# Substitutions in a minibinder against TusA

The target is the sulfurtransferase TusA from Buchnera aphidicola: MLLKILNLTHLRCPDTIIVIRKNIRNIQYGEKILILSNDISTTWDIPLLCNCMNYTLLKKNTHQKPYQFLIKK

The starting design is an 87-residue minibinder: GITWESIKDQVSDDPTEALALLRRLRPDDPEVARNFLMKVTLKAIDAVGPDNPSDENRAIIARILAALRQPRPDPEAVARDIEEEAQ

Predicted complex (target, then binder):
């Protein structure tokens, strides 16, 4: 069983959030997804998305690129 | 209450002003406006379905997200702006 990894390192706002939303919509409740990004805007947008939708942000590593966000639905 | 149908034109035209309006309506909960506008953004993405959004829709989404990243207005800066308008 593999952790779902969503590599967005080639994308910028708003495509980062667009692709995230489309992929999270398709995973099961309780499932985890690891998101990779190089776009500084995701350091704001992804936590806001999680707070808004009550997803659990299990890990946020923005000390170096790629930024890493582990989300549980 | 506030719904996409009731505010969609304001959000599309000026998401920064829409955010400011929503914050004035609920000053006791500063996150309500941000959560609402993020939900509006997500519903707009959902409405496109599997297709890619148009360039116009992507620009609108980008403007909303940029507005959401801006910090809450500084009370001291607001007070200065009011004083300048009164001259």
């Amino acid at each position: 069983m593999l952790l779902k990894i969503l590599n967005l390192t080639h994308l910028r706002c708003p495509d980062t959030i667009i692709v995230i939303r489309k992929n999270i919509r398709n995973i099961q409740y309780g499932e985890k997804i690891l998101i990779l990004s190089n776009d500084i805007s995701t350091t704001w947008d992804i936590p806001l998305l999680c707070n808004c939708m009550n997803y659990t942000l299990l890990k946020k590593n923005t000390h170096q690129k790629p930024y890493q966000f582990l989300i549980k639905k | 209450g506030i719904t996409w149908e009731s505010i969609k034109d304001q959000v599309s035209d000026d998401p920064t002003e829409a955010l400011a309006l929503l914050r004035r309506l609920r000053p006791d909960d500063p996150e309500v406006a941000r959560n609402f506008l993020m939900k509006v953004t997500l519903k707009a993405i959902d409405a496109v379905g599997p297709d890619n959004p148009s360039d116009e829709n992507r620009a609108i989404i980008a403007r909303i997200l940029a507005a959401l990243r801006q910090p809450r207005p500084d009370p001291e800066a607001v007070a200065r702006d009011i004083e300048e308008e009164a001259q």

The site on TusA is mostly helical, with a nonpolar surface formed by P14, I17, I18, L48, L49, C52 and M53. Around it lie the target's basic R21, K22 and R25 and acidic D15 and D45. The binder covers this site with helices 3 and 4 and the loop between them.

All structures and binding changes here are computational predictions rather than experimental observations. Each candidate is made from the best design so far, the parent, and compared with it; substitutions are always in the binder.

1. N35L with V40I greatly improves predicted binding. Binder N35 hydrogen-bonds to target N51 and rests against C52; leucine gives up the hydrogen bond but packs against both and reaches L48. Binder W4, M38 and K39 also gain contacts, while R69 leaves target S41. Position 40 has no steady contact either way, so better nonpolar coverage by L35 is the likelier explanation, though the two are not separated. This candidate becomes the parent.

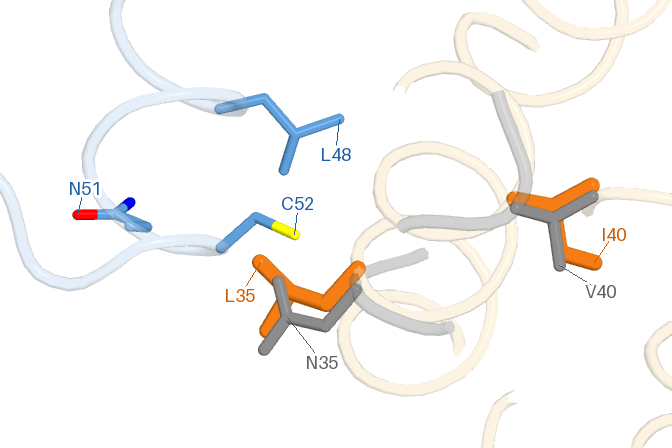
N35L and V40I with target L48, N51 and C52; in close-ups, old side chains are gray, new ones orange and target residues blue. In every panel, a dashed line is a polar contact in that particular model; the text counts only contacts that most of the models share.

2. I61V with A77R has a strongly negative predicted effect. The shorter valine keeps target P14 but loses I18, and binder W4, L35 and M38 lose contacts too. Position 77 stays off the target. Looser packing may be responsible, but either substitution could cause it.

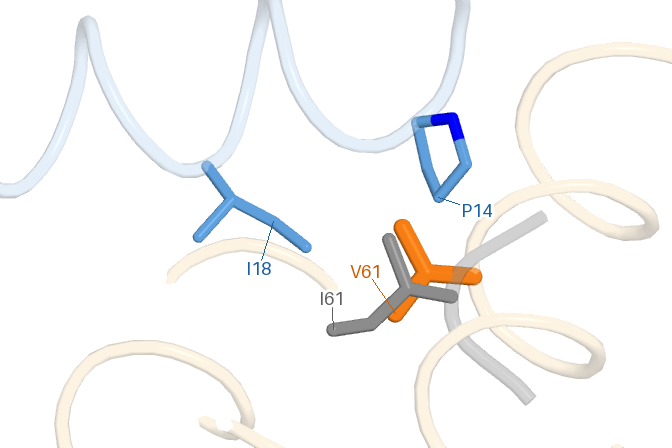
I61V with target P14 and I18.

3. I2P, K8S and K39R together reduce predicted binding. Like the lysine, binder R39 lies against target C52, and it adds a hydrogen bond to that backbone, but contact with M53 is lost. Binder I45 also leaves target K22. Positions 2 and 8 have no steady contact before or after, and the cause remains unclear.

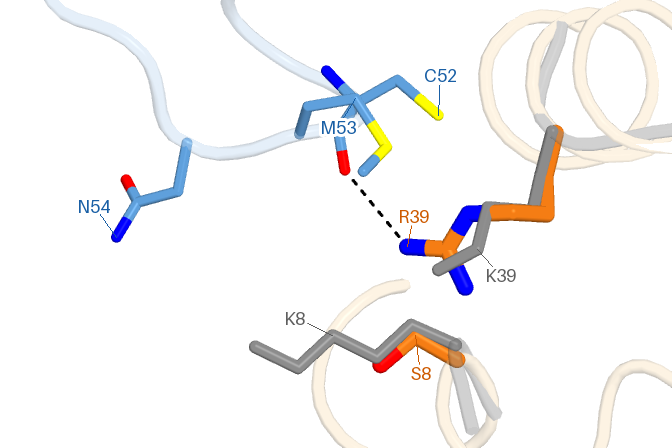
K39R and K8S with target C52, M53 and N54.

4. With D46E, R58L and L68F, predicted binding is greatly reduced. Binder D46 forms salt bridges with target R21 and R25, whereas glutamate here keeps only R21. L58 cannot replace the arginine's salt bridge to target D15, and F68 trades packing on target L48 for a glancing touch of D45. Losing charge pairs on both sides of the site probably contributes.

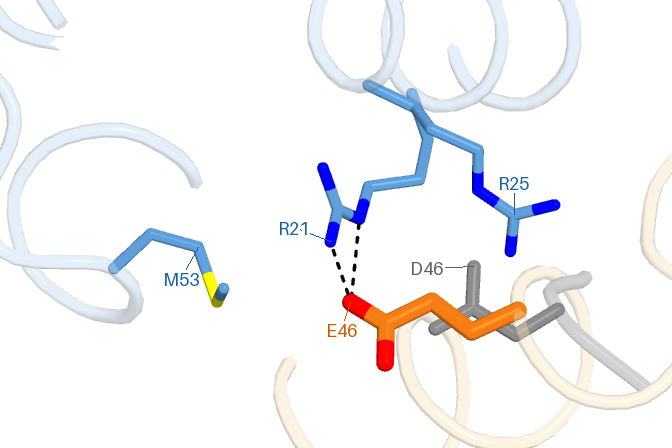
D46E with target R21, R25 and M53.

5. A33I with K39R leaves predicted binding essentially unchanged. Binder R39 preserves the lysine's packing against target C52 and M53 and adds the hydrogen bond to the C52 backbone, while position 33 remains out of contact. An extra hydrogen bond evidently need not bring a net gain, and the parent stays.

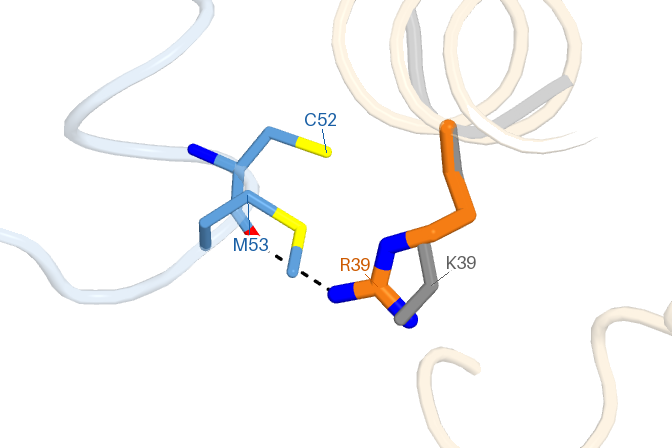
K39R with target C52 and M53.

6. For D46Y with L65K, the predicted effect is strongly negative. The binder can no longer be placed reliably, so only the old contacts offer an explanation. Tyrosine removes the charge that pairs with target R21 and R25, and lysine would put a charge where leucine packs against target C13, P14 and I17.

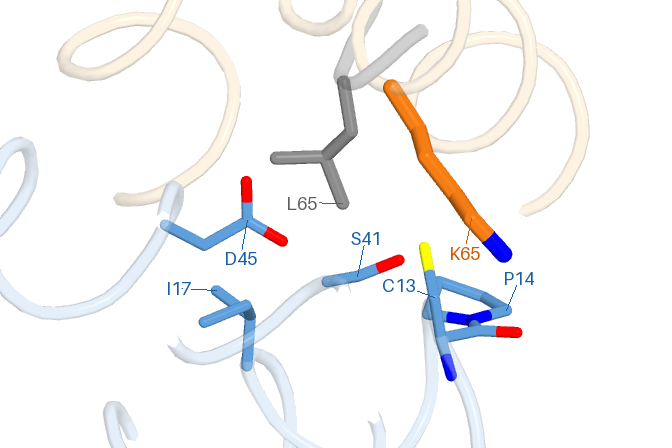
L65K laid onto the parent's pose, with target C13, P14, I17, S41 and D45.

7. K39R, I61V and E85L improve predicted binding. Binder R39 again adds its hydrogen bond while holding target C52 and M53, and this time V61 retains both target P14 and I18. Position 85 makes no steady contact. Elsewhere, binder D46 and P50 gain packing on target R21 and K22, respectively, binder I45 leaves target I17 and R21, and binder K43 approaches the like-charged R21. Both K39R and I61V have appeared without benefit, so no single substitution can take the credit. All three are carried into the new parent.

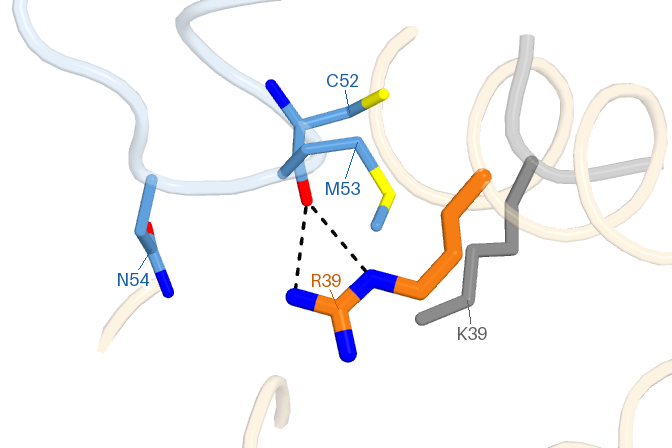
K39R with target C52, M53 and N54.

8. K8Y with R39I reduces predicted binding. Binder K8, which touches target N54 in this parent, gives way to a tyrosine that hydrogen-bonds to target R21 and meets M53. I39 keeps target C52 but loses the backbone hydrogen bond and M53, and binder D46 and P50 lose their recent packing. The tyrosine's new contacts apparently do not compensate.

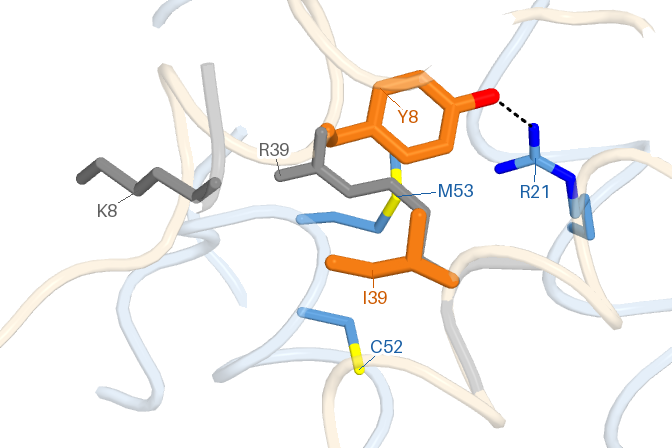
K8Y and R39I with target R21, C52 and M53, the parent laid onto the new pose.

9. The predicted effect of L42Y, D51L and R69E is negative. Binder Y42 keeps the leucine's contacts with target R21, L49 and M53 and adds Y55. However, L51 loses the aspartate's salt bridge to target K22, and E69 loses the arginine's bridge to target D45 and its contact with S41, keeping W44. The missing charge pairs plausibly outweigh any added packing.

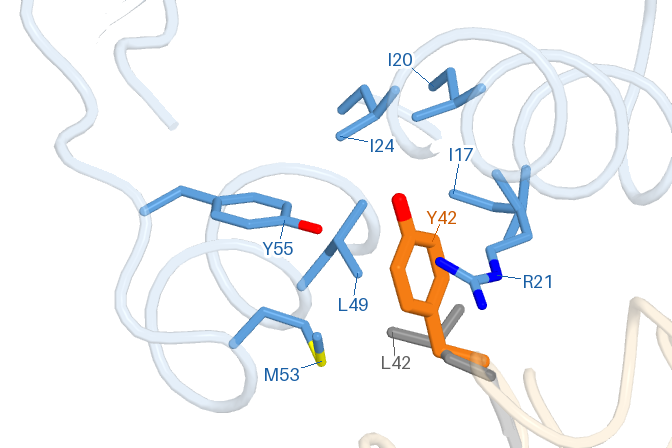
L42Y with target residues including R21, L49, M53 and Y55.

10. R34Y, D51Y and R69K sharply reduce predicted binding. Binder Y34 leaves target L48 and only grazes W44, while Y51 replaces the salt bridge to target K22 with a faint contact. K69 still engages target D45 and W44, though not S41. Binder L35 and M38 also lose target L48 and L49, respectively, suggesting that the nonpolar patch is less well covered.

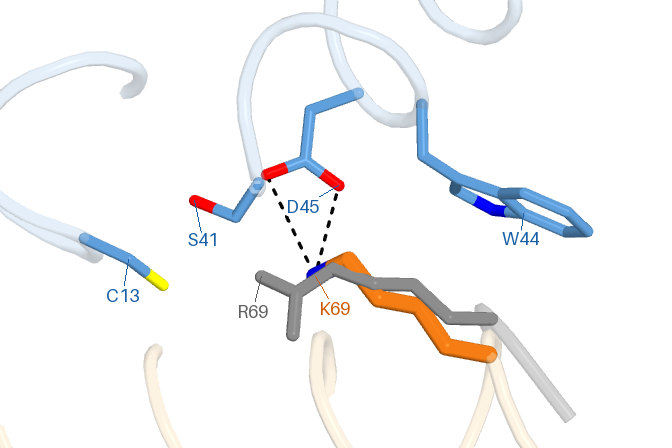
R69K with target C13, S41, W44 and D45.

11. D46F, L65Y and L68F have a large negative predicted effect. No dependable bound arrangement emerges. In the parent, binder D46 pairs with target R21 and R25, L65 fits against target C13, P14 and I17, and L68 against target L48. The aromatic replacements remove that charge pairing and may crowd the interface.

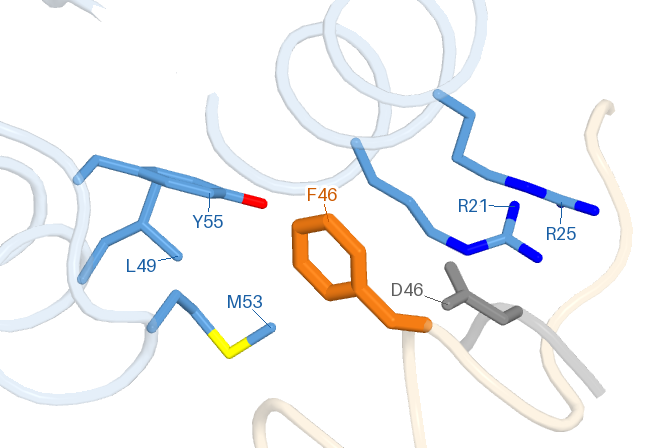
D46F with target R21, R25, L49, M53 and Y55.

12. With K43L, P53R and R69E, predicted binding is reduced. Binder L43 removes a positive charge near target R21, and R53 keeps the proline's contact with target I18 while adding a salt bridge to D15. But E69, still against target W44, now presents a negative charge to D45. That reversal is the likeliest cost, consistent with candidate 9.

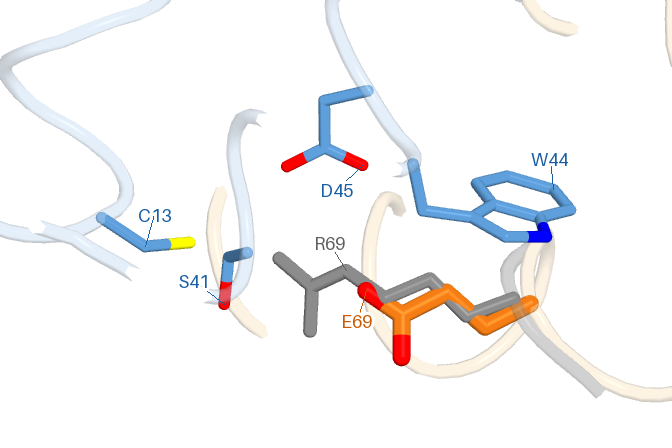
R69E with target C13, S41, W44 and D45.

13. K8L, L35Q and D46E reduce predicted binding. Binder L8 leaves target N54 and just brushes C52. Q35 retains target N51 and C52 but loses L48, supporting the idea that leucine suits this spot better than an amide. E46 keeps its salt bridges to both target arginines this time, but loses packing on R21, and binder W4 leaves target C52.

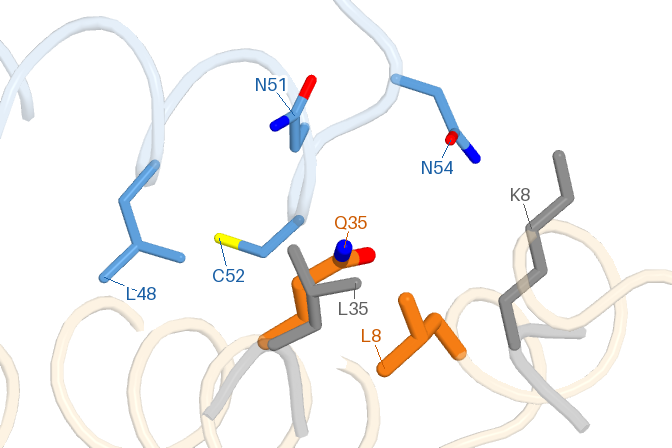
L35Q and K8L with target L48, N51, C52 and N54.

14. The predicted effect of Q10R with K43Q is neutral. Position 10 stays clear of the target, and glutamine removes the like charge near target R21 without forming a steady contact. That repulsion seems to cost little, and the parent is kept.

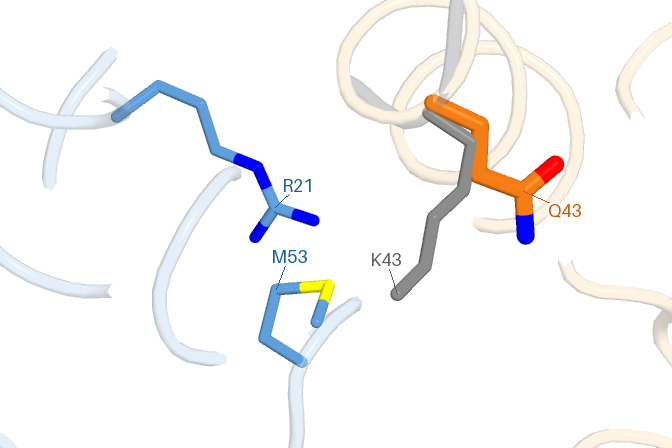
K43Q with target R21 and M53.

15. L42R, P50Q and R69S greatly reduce predicted binding. The modelled placement is too uncertain to read new contacts. Arginine would bring a positive charge to where binder L42 packs against target R21, L49 and M53, and serine cannot maintain the salt bridge to target D45. The proline resting on target K22 is also gone.

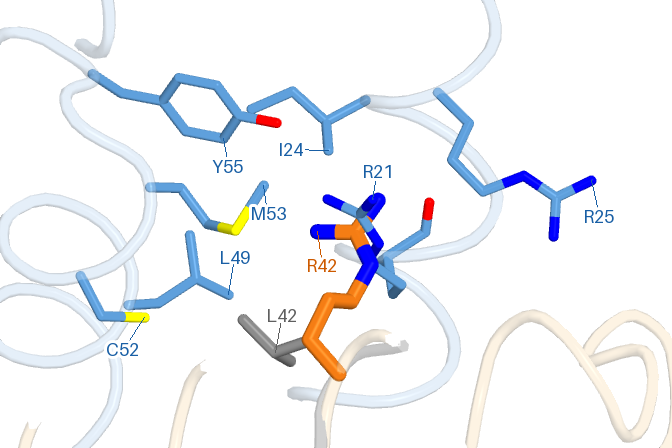
L42R laid onto the parent's pose, with target residues including R21, R25, L49 and M53.

16. After K43S and P71G, predicted binding is about the same. Serine removes the charge near target R21, position 71 remains off the interface, and binder R39 loses its hydrogen bond to target C52. Neither the repulsion nor that bond looks decisive, although their losses could cancel. The parent stays.

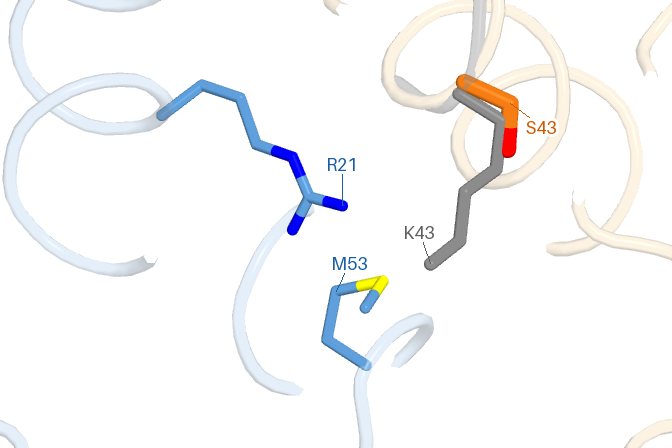
K43S with target R21 and M53.

17. K8Q with D51M leaves predicted binding effectively unchanged. Binder Q8 hydrogen-bonds to target N54 where lysine simply packs. M51 lies against target K22 in place of the salt bridge, while binder P50 loses that lysine. The bridge may therefore be replaceable by packing, but neither substitution is carried forward.

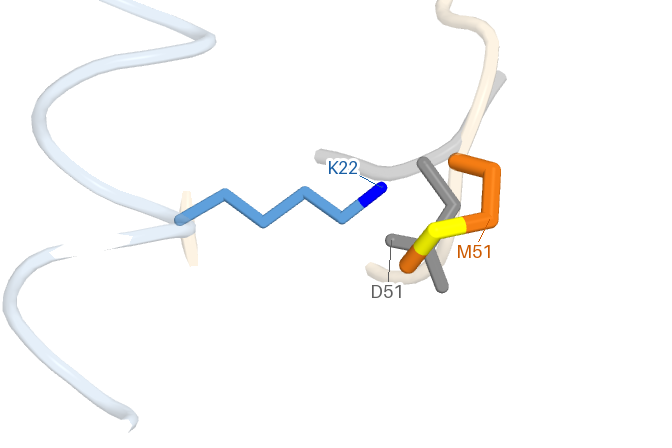
D51M with target K22.

18. For L35P, R39V and L42Y, the predicted effect is strongly negative. Binder P35 loses target L48 and N51 and scarcely reaches C52; proline may also distort helix 3. V39 keeps the arginine's packing but not its hydrogen bond. Y42 adds target I17 to the leucine's contacts, while binder D46 loses its salt bridge to target R25.

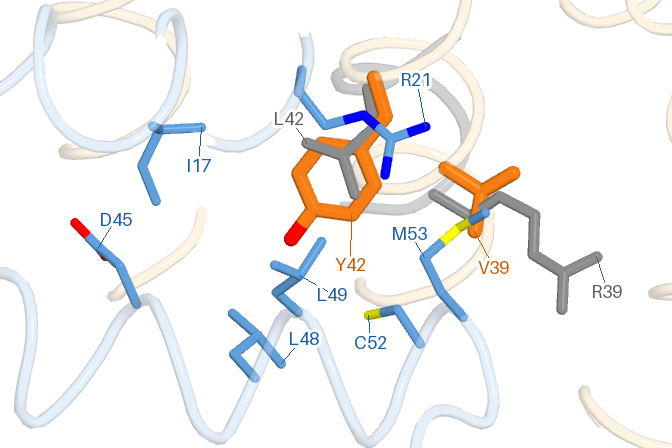
L42Y and R39V with target residues including I17, R21, L49, C52 and M53.

The best design is candidate 7, which carries N35L, K39R, V40I, I61V and E85L and has greatly improved predicted binding over the start: GITWESIKDQVSDDPTEALALLRRLRPDDPEVARLFLMRITLKAIDAVGPDNPSDENRAIVARILAALRQPRPDPEAVARDIEELAQ

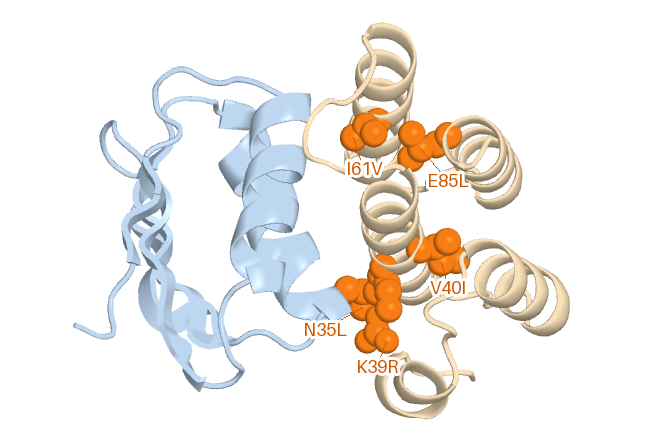
The final complex, with the target pale blue, the binder pale orange and side chains that differ from the start as orange spheres.

The predictions favor a binder with a nonpolar core flanked by complementary charges, although every candidate combines substitutions, so individual preferences are inferred. On helix 3, binder L35, M38 and L42 cover the target patch of L48, L49, C52 and M53, with a long basic residue at 39 alongside. On helix 4, aliphatic side chains at 61, 65 and 68 cover target P14, I17, I18 and L48. Around this core, the favored charges are aspartate at binder 46 facing target R21 and R25, and arginines at binder 58 and 69 facing target D15 and D45, respectively.

Binder position 43 appears tolerant, and 51 seems to accept either aspartate or methionine against target K22. The predictions disfavor combinations that put an amide or proline at binder 35, a positive charge at 42 or 65, an aromatic ring at 46, 65 or 68, or an acid at 69.